A serine between an aspartate and a leucine marks this site on the target, an acyl carrier protein from Actinomycetes. Beside it runs a largely nonpolar helical face, bordered by acidic residues. All structures and binding effects here are computed predictions, not laboratory measurements.

Target: MSETPWPAAFADILARHLPLAEGPVPGDAALSDLGLDSLGTVSLVMELEDSLDIAIPDELLVAETFHTAATLWAATSDLLARA

Starting binder, 92 residues: NRERRRRRRLRRLRIVIKIFAIGVVEELEEEGEEVDEDDEEFIRELLKEFLEEILKEFGSPDVRDLLDHKDEVHEAMDEVVEIVKENERRRR

Predicted starting complex, target first:
């Protein structure tokens, strides 16, 4: 049973916005290479905030946050821990 | 209630402008260009088109309510331009 560093809810939300992904998303793969564009990023953020009940601060709405699954999880997990 | 909808609208606007600004900054970095007056007007038109695309994609009442509040949209356009200019200063 393979474990990802993030919960299934996060993985499910992320995968819905990566049309070019063909399986589990590697943590170091650039999300843009998996089909994430600006419109999809907006959709992803809105779904993450709604589903995980978090509010991503403006300081974290930067390019690095959306670079890979690992960077996105690092930002959202920190917010979940503080909520 | 109206205050909750206003806060949600403003939150969604901030998400949109920050993500749009990321895309603009990346495009300008690839071209090595600086933002001038003509570029600022172009960025405002792109943001308007991006907001219309979001309305078509999501169709949510919060997005429609956002487009009806023109003063907030205008402020968002100015904010995007300032984010882009700030990024240019940091590259130097």
């Amino acid at each position: 049973m393979s474990e990802t560093p993030w919960p299934a809810a996060f993985a499910d939300i992320l995968a819905r916005h990566l049309p070019l992904a063909e399986g589990p998303v590697p943590g170091d793969a650039a999300l843009s290479d998996l089909g994430l564009d600006s419109l999809g990023t907006v959709s992803l953020v809105m779904e993450l905030e709604d589903s995980l009940d978090i509010a991503i601060p403006d300081e974290l709405l930067v390019a690095e946050t959306f670079h890979t699954a690992a960077t996105l999880w690092a930002a959202t997990s920190d917010l979940l821990a503080r909520a | 209630n109206r205050e909750r909808r206003r806060r949600r609208r403003l939150r969604r606007l901030r998400i949109v402008i920050k993500i749009f600004a990321i895309g603009v900054v990346e495009e300008l970095e690839e071209e090595g260009e600086e933002v001038d007056e003509d570029d600022e007007e172009f960025i405002r038109e792109l943001l308007k088109e991006f907001l219309e695309e979001i309305l078509k994609e999501f169709g949510s009442p919060d997005v429609r309510d956002l487009l009806d509040h023109k003063d907030e949209v205008h402020e968002a356009m100015d904010e995007v331009v300032e984010i882009v200019k700030e990024n240019e200063r940091r590259r130097r």

Each candidate mutates the template, the best binder so far. Residues belong to the binder unless assigned to the target.

## Candidate 1

Where does Phe50→Met, Glu57→Ala and Phe58→Arg stand against the template in predicted binding?

Result: Behind it.

Phe50 rests on the target's Ser38, Leu39 and Val42, Glu57 on its Leu39, and Phe58 on its Ser43. No replacement keeps a steady contact, so the second helix probably loses useful packing.

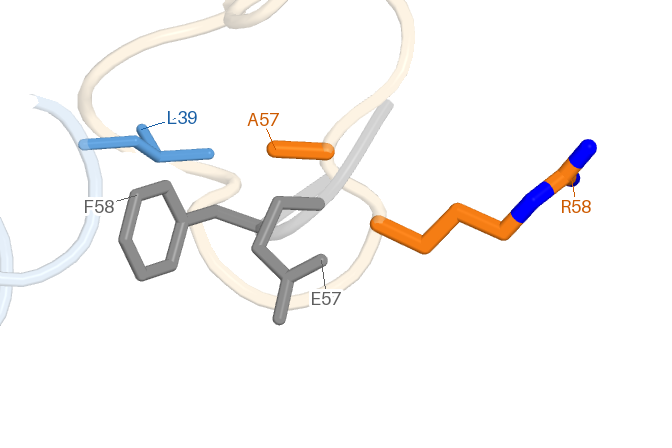
Phe58→Arg and Glu57→Ala near target Leu39, the old binder overlaid on the new pose, with old side chains gray, new ones orange and target residues blue. Throughout, dashed lines are the polar contacts of just the one model drawn; the discussion ignores those that don't recur across predictions.

## Candidate 2

True or false: Ile19→Arg, Ile22→Val and Phe58→Asp cost predicted binding.

Result: True, and heavily.

Ile19 sits against the target's Ser38, Thr41, Val42 and Val45, and Ile22 against its Val62 and Ala63. The mutant has no reliable pose. Charge may suit this mostly nonpolar surface poorly.

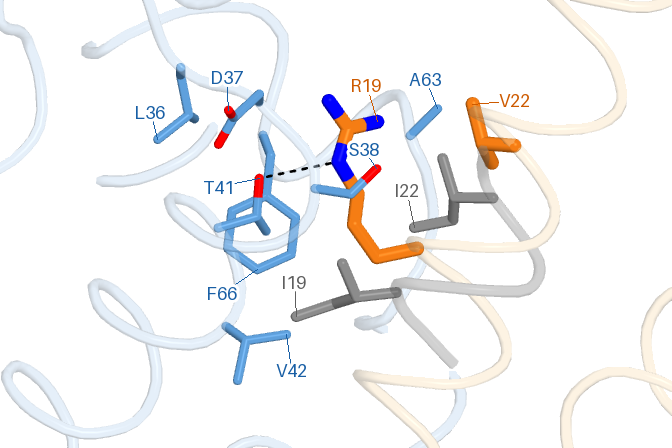
Ile19→Arg and Ile22→Val near target Thr41, Val42 and Ala63.

## Candidate 3

What do Arg11→Leu, Ile19→Ser and Glu57→Leu do to predicted binding?

Result: It becomes much weaker.

Arg11 forms salt bridges with the target's Glu49 and Asp58 and hydrogen-bonds to its Ile56 backbone. Leucine can do neither, and serine offers less packing surface than Ile19. No dependable complex emerges.

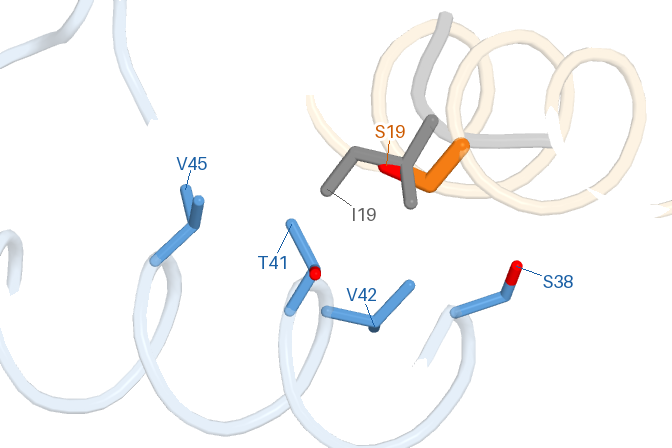
Ile19→Ser beside target Ser38, Thr41, Val42 and Val45.

## Candidate 4

Is Ile15→Leu, Ile19→Gln and Glu26→Ile a predicted downgrade?

Result: Yes, a large one.

Ile15 lies on the target's Val42 and Val45, while Glu26 only grazes its Ala63. The new pose is uncertain, but glutamine's polar amide may be a poor substitute for Ile19.

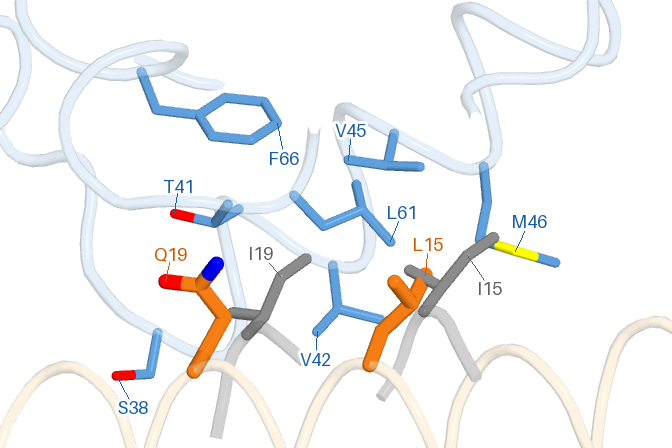
Ile19→Gln and Ile15→Leu near target Thr41, Val42 and Val45.

## Candidate 5

Would Arg14→Tyr with Ile15→Lys be expected to outcompete the template?

Result: No, it would plausibly lose badly.

The pair removes a positive charge near the target's Asp58 and adds one where Ile15 meets the target's valines. Without a trustworthy pose, neither mutation can be singled out.

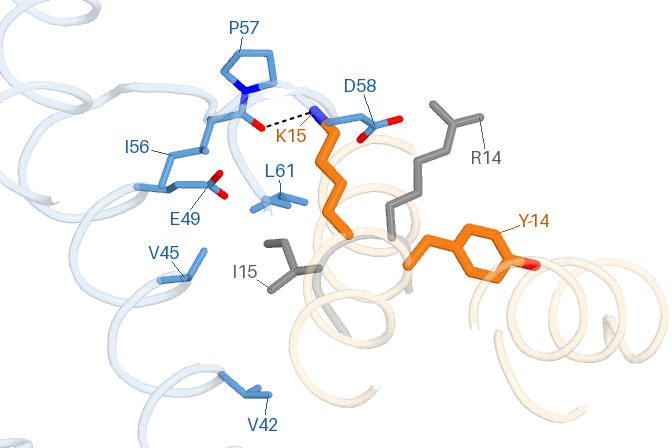
Ile15→Lys and Arg14→Tyr near target Val45, Glu49 and Asp58.

## Candidate 6

Where does Arg12→Ile with Ile19→Tyr stand in predicted binding?

Result: Far behind the template.

Arg12 lies along the target's Met46 and pairs with its Asp50. Isoleucine cannot make that salt bridge, and tyrosine may be too bulky at position 19. The binder's placement becomes uncertain.

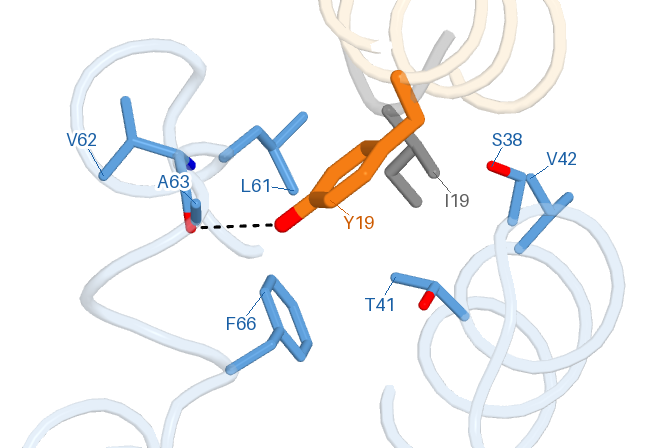
Ile19→Tyr near target Ser38, Thr41, Val42 and Val62.

## Candidate 7

True or false: Lys18→Tyr with Lys70→Arg costs predicted binding.

Result: False; it gains binding.

Tyr18 keeps the lysine's contacts with the target's Asp58 and Leu61, now with a broad ring. On the fourth helix, where Lys70 has no steady partner, arginine forms a salt bridge with the target's Asp37 and leans on its Leu39. The pose shifts, bringing Phe20 onto the target's Ser38 and Leu39 in place of Phe50. Either mutation may contribute, and both enter the template.

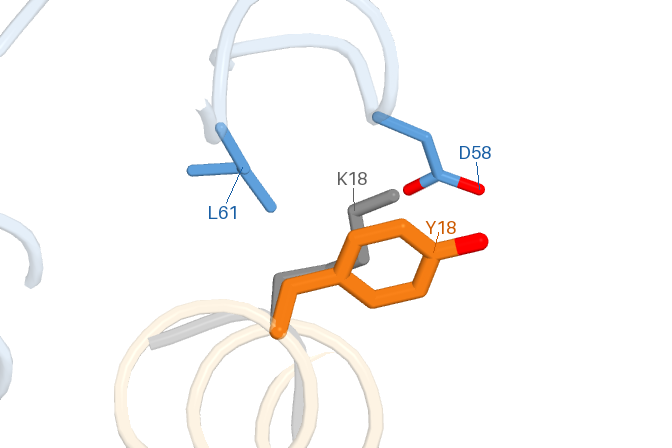
Lys18→Tyr beside target Asp58 and Leu61.

## Candidate 8

How do Arg11→Tyr, Ile19→Asp and Arg70→Pro affect predicted binding?

Result: It weakens sharply.

Neither tyrosine nor proline can keep the arginines' salt bridges to the target's Glu49 and Asp37. Proline may also disturb its helix, and aspartate puts charge at a packing position. No credible pose results.

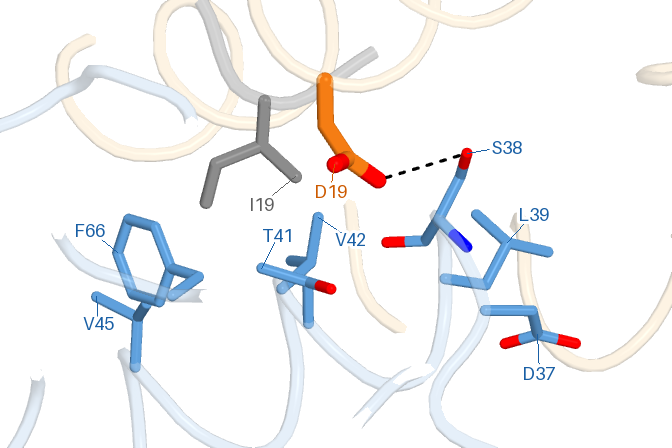
Ile19→Asp near target Asp37, Thr41 and Val42.

## Candidate 9

Should Arg12→Ala with Arg70→Met count as a predicted downgrade?

Result: Yes.

Ala12 loses the salt bridge to the target's Asp50, though Arg8 picks it up, and only brushes the target's Met46. Met70 still lies on the target's Leu39 but cannot pair with its Asp37, suggesting that packing alone may not suffice there.

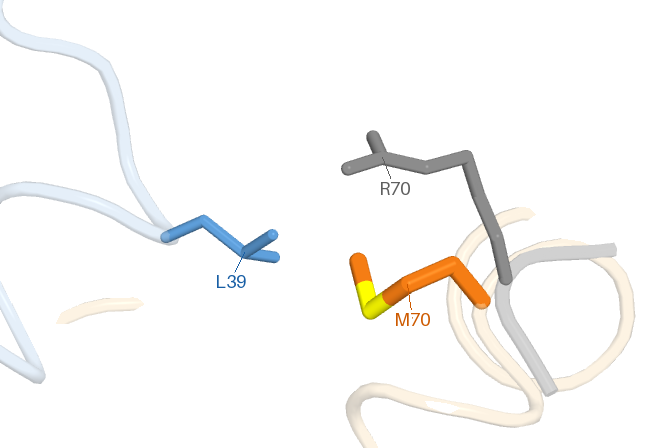
Arg70→Met beside target Leu39, with the old binder overlaid on the new pose.

## Candidate 10

Would Arg11→Gln with Ile19→Trp be expected to outcompete the template?

Result: No, it would plausibly lose by a wide margin.

Gln11 gives up the bonds to the target's Glu49 and Ile56. Trp19 reaches the target's Val62 and Ala63, but the pose shifts, and Tyr18 leaves the target's Asp58 and Leu61. The large ring seems to gain contacts at its neighbours' expense.

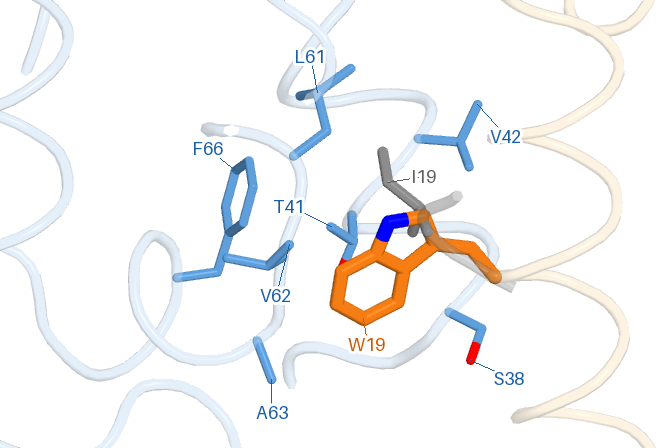
Ile19→Trp near target Thr41, Val42, Val62 and Ala63.

## Candidate 11

Where does Arg14→Tyr, Phe20→Ser and Ile22→Asp stand in predicted binding?

Result: Far behind the template.

In the template, Arg14 pairs with the target's Asp58, Phe20 covers its Leu39 and Val42, and Ile22 meets its Val62, Ala63 and Phe66. The mutant lacks a convincing pose, perhaps because it loses the salt bridge and turns both packing positions polar.

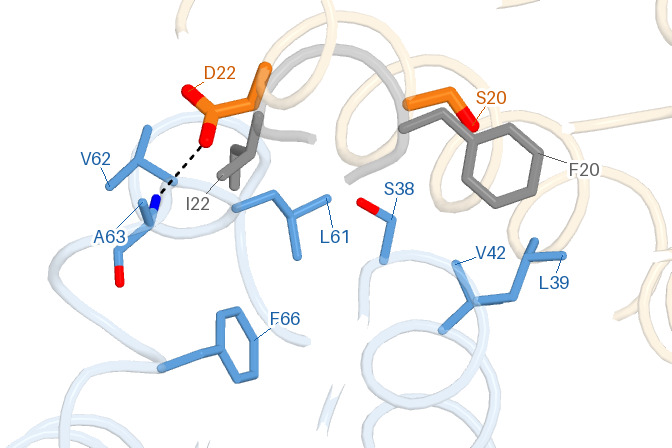
Ile22→Asp and Phe20→Ser near target Leu39, Val42, Val62 and Phe66.

## Candidate 12

True or false: Arg9→Phe with His74→Tyr costs predicted binding.

Result: False; binding improves.

His74 only skims the target's Leu39. The longer tyrosine hydrogen-bonds to the target's Asp37 and to the backbone of its Ser38 and Leu39, also packing against those two. Position 9 makes no steady contact either way, so Tyr74 is the likelier cause, though it is not tested alone. Both mutations carry forward.

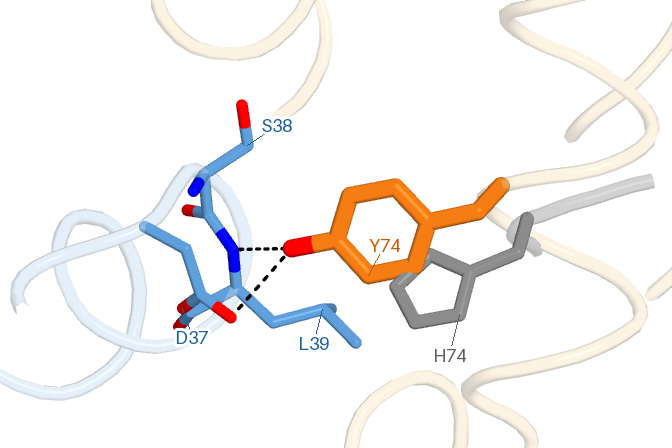
His74→Tyr beside target Asp37, Ser38 and Leu39.

## Candidate 13

What happens to predicted binding with Arg11→Met and Arg70→Ser?

Result: It becomes far weaker.

The arginines pair with the target's Glu49 and Asp37, on opposite sides of the site. With neutral replacements no reliable pose appears, suggesting that at least one of these salt bridges matters.

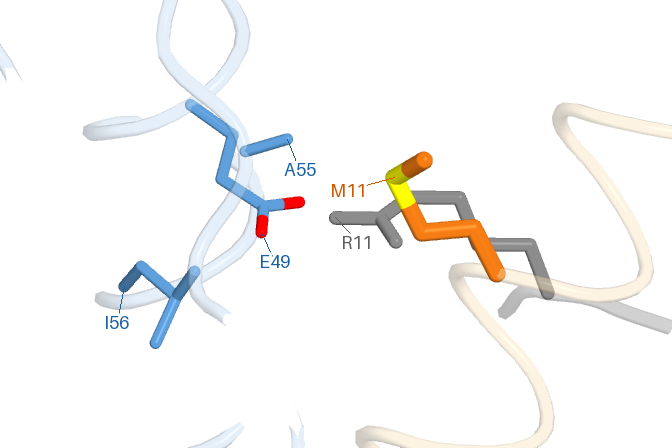
Arg11→Met near target Glu49, Ala55 and Ile56.

## Candidate 14

Is Ile15→Lys, Ile19→Val and Phe20→Leu a predicted downgrade?

Result: No, an upgrade.

Lys15 trades packing on the target's Val45 for a salt bridge to its Glu49, taking over from Arg11, and a hydrogen bond to its Ile56 backbone. Val19 retains the target's Thr41 and Val42, and Leu20 its Ser38 and Val42. Both are smaller but still nonpolar, and may let the helix settle where lysine can reach. Ile15→Lys also appears in candidate 5, so its effect seems to depend on its companions. All three mutations join the template.

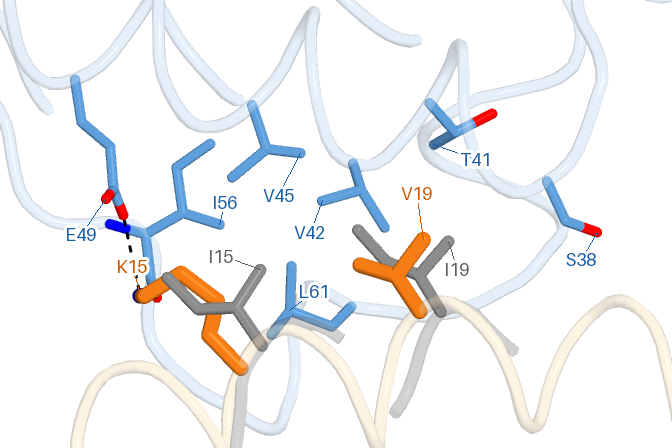
Ile19→Val and Ile15→Lys near target Thr41, Val42, Glu49 and Ile56.

## Candidate 15

Would Phe58→Arg with Pro61→Asp be expected to outcompete the template?

Result: Plausibly not; they look evenly matched.

Neither position holds a steady target contact before or after. Phe58 has left the interface since candidate 1, which may explain the tolerance. The template stays.

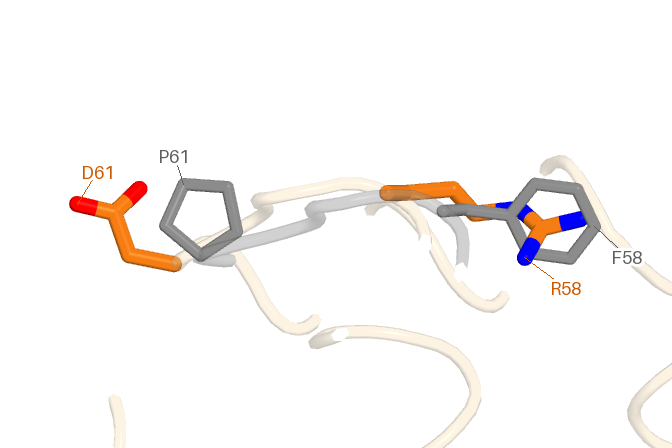
Phe58→Arg and Pro61→Asp, with no target residue close enough to draw.

## Candidate 16

Where does Asn1→Ser, Val16→Ala and Glu31→Met stand in predicted binding?

Result: Level with the template, which is kept.

Positions 1 and 31 have no steady target partner. Ala16 touches the target's Val42 as valine does, so a small side chain seems sufficient.

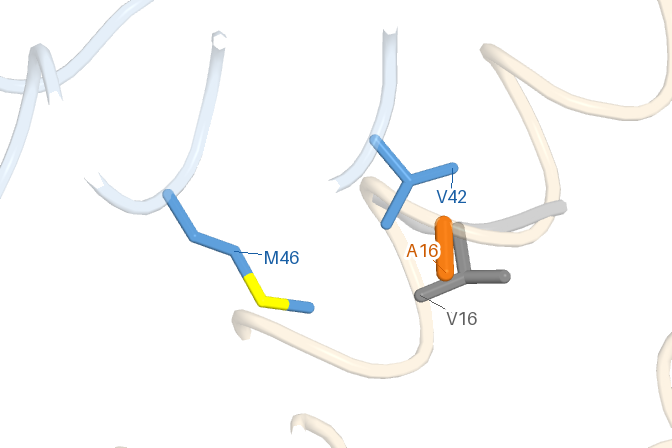
Val16→Ala near target Val42 and Met46.

## Candidate 17

True or false: Lys15→Phe, Val16→Tyr and Leu20→Val cost predicted binding.

Result: True, a great deal.

Phe15 exchanges lysine's polar bonds for packing on the target's Thr41, Val42, Val45 and Leu61. Tyr16 reaches the target's Leu39, which Val20 only grazes. The pose shifts, and although Arg11 recovers the polar bonds, Tyr18 leaves the target's Asp58 and Leu61, and Ile22 its Val62. The new rings may crowd the helix out of position.

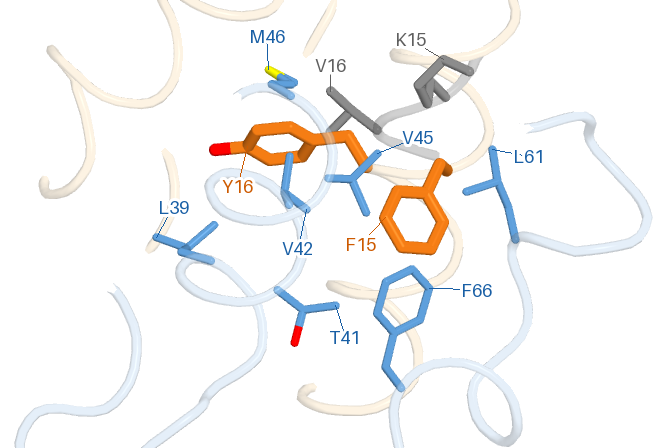
Lys15→Phe and Val16→Tyr near target Leu39, Val42, Val45 and Leu61.

## Candidate 18

What do Arg5→Lys and Arg11→Asp do to predicted binding?

Result: Essentially nothing, and the template stays.

Neither position has a steady target contact, old or new. Even charge reversal at position 11 is tolerated, presumably because Lys15 now serves the target's Glu49.

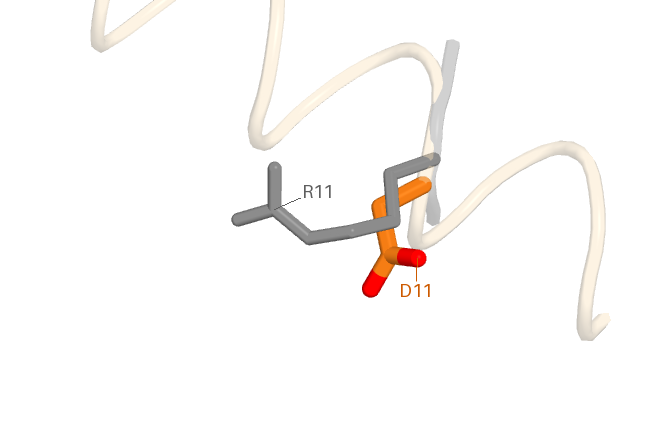
Arg11→Asp, with no target residue near enough to draw.

## What the target wants

The best design is candidate 14, predicted to bind far better than the start, with a confidently modelled interface. It carries Arg9→Phe, Ile15→Lys, Lys18→Tyr, Ile19→Val, Phe20→Leu, Lys70→Arg and His74→Tyr.

Final binder: NRERRRRRFLRRLRKVIYVLAIGVVEELEEEGEEVDEDDEEFIRELLKEFLEEILKEFGSPDVRDLLDHRDEVYEAMDEVVEIVKENERRRR

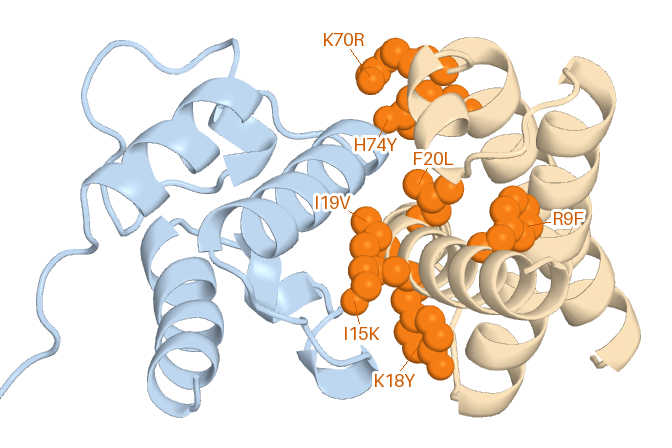
The final complex, with the target pale blue, the binder pale orange and side chains that differ from the start as orange spheres.

The predictions favor a compact nonpolar centre. Val16, Val19 and Leu20 surround the target's Val42, while Tyr18 and Ile22 cover the patch around its Leu61. Leu67, Val73 and Met77 add packing around the target's Ser38 and Leu39.

At the acidic rim, they favor positive side chains: Arg14 for the target's Asp58, Lys15 for its Glu49 and Arg70 for its Asp37. Tyr74 supplies both a ring and hydrogen bonds beside the target's Ser38.

They disfavor polar, charged or aromatic residues at position 19, paired rings at 15 and 16, polar replacements at 20 and 22, and removing a rim charge that no neighbour replaces. Because these lessons come from combined mutations, each remains an inference.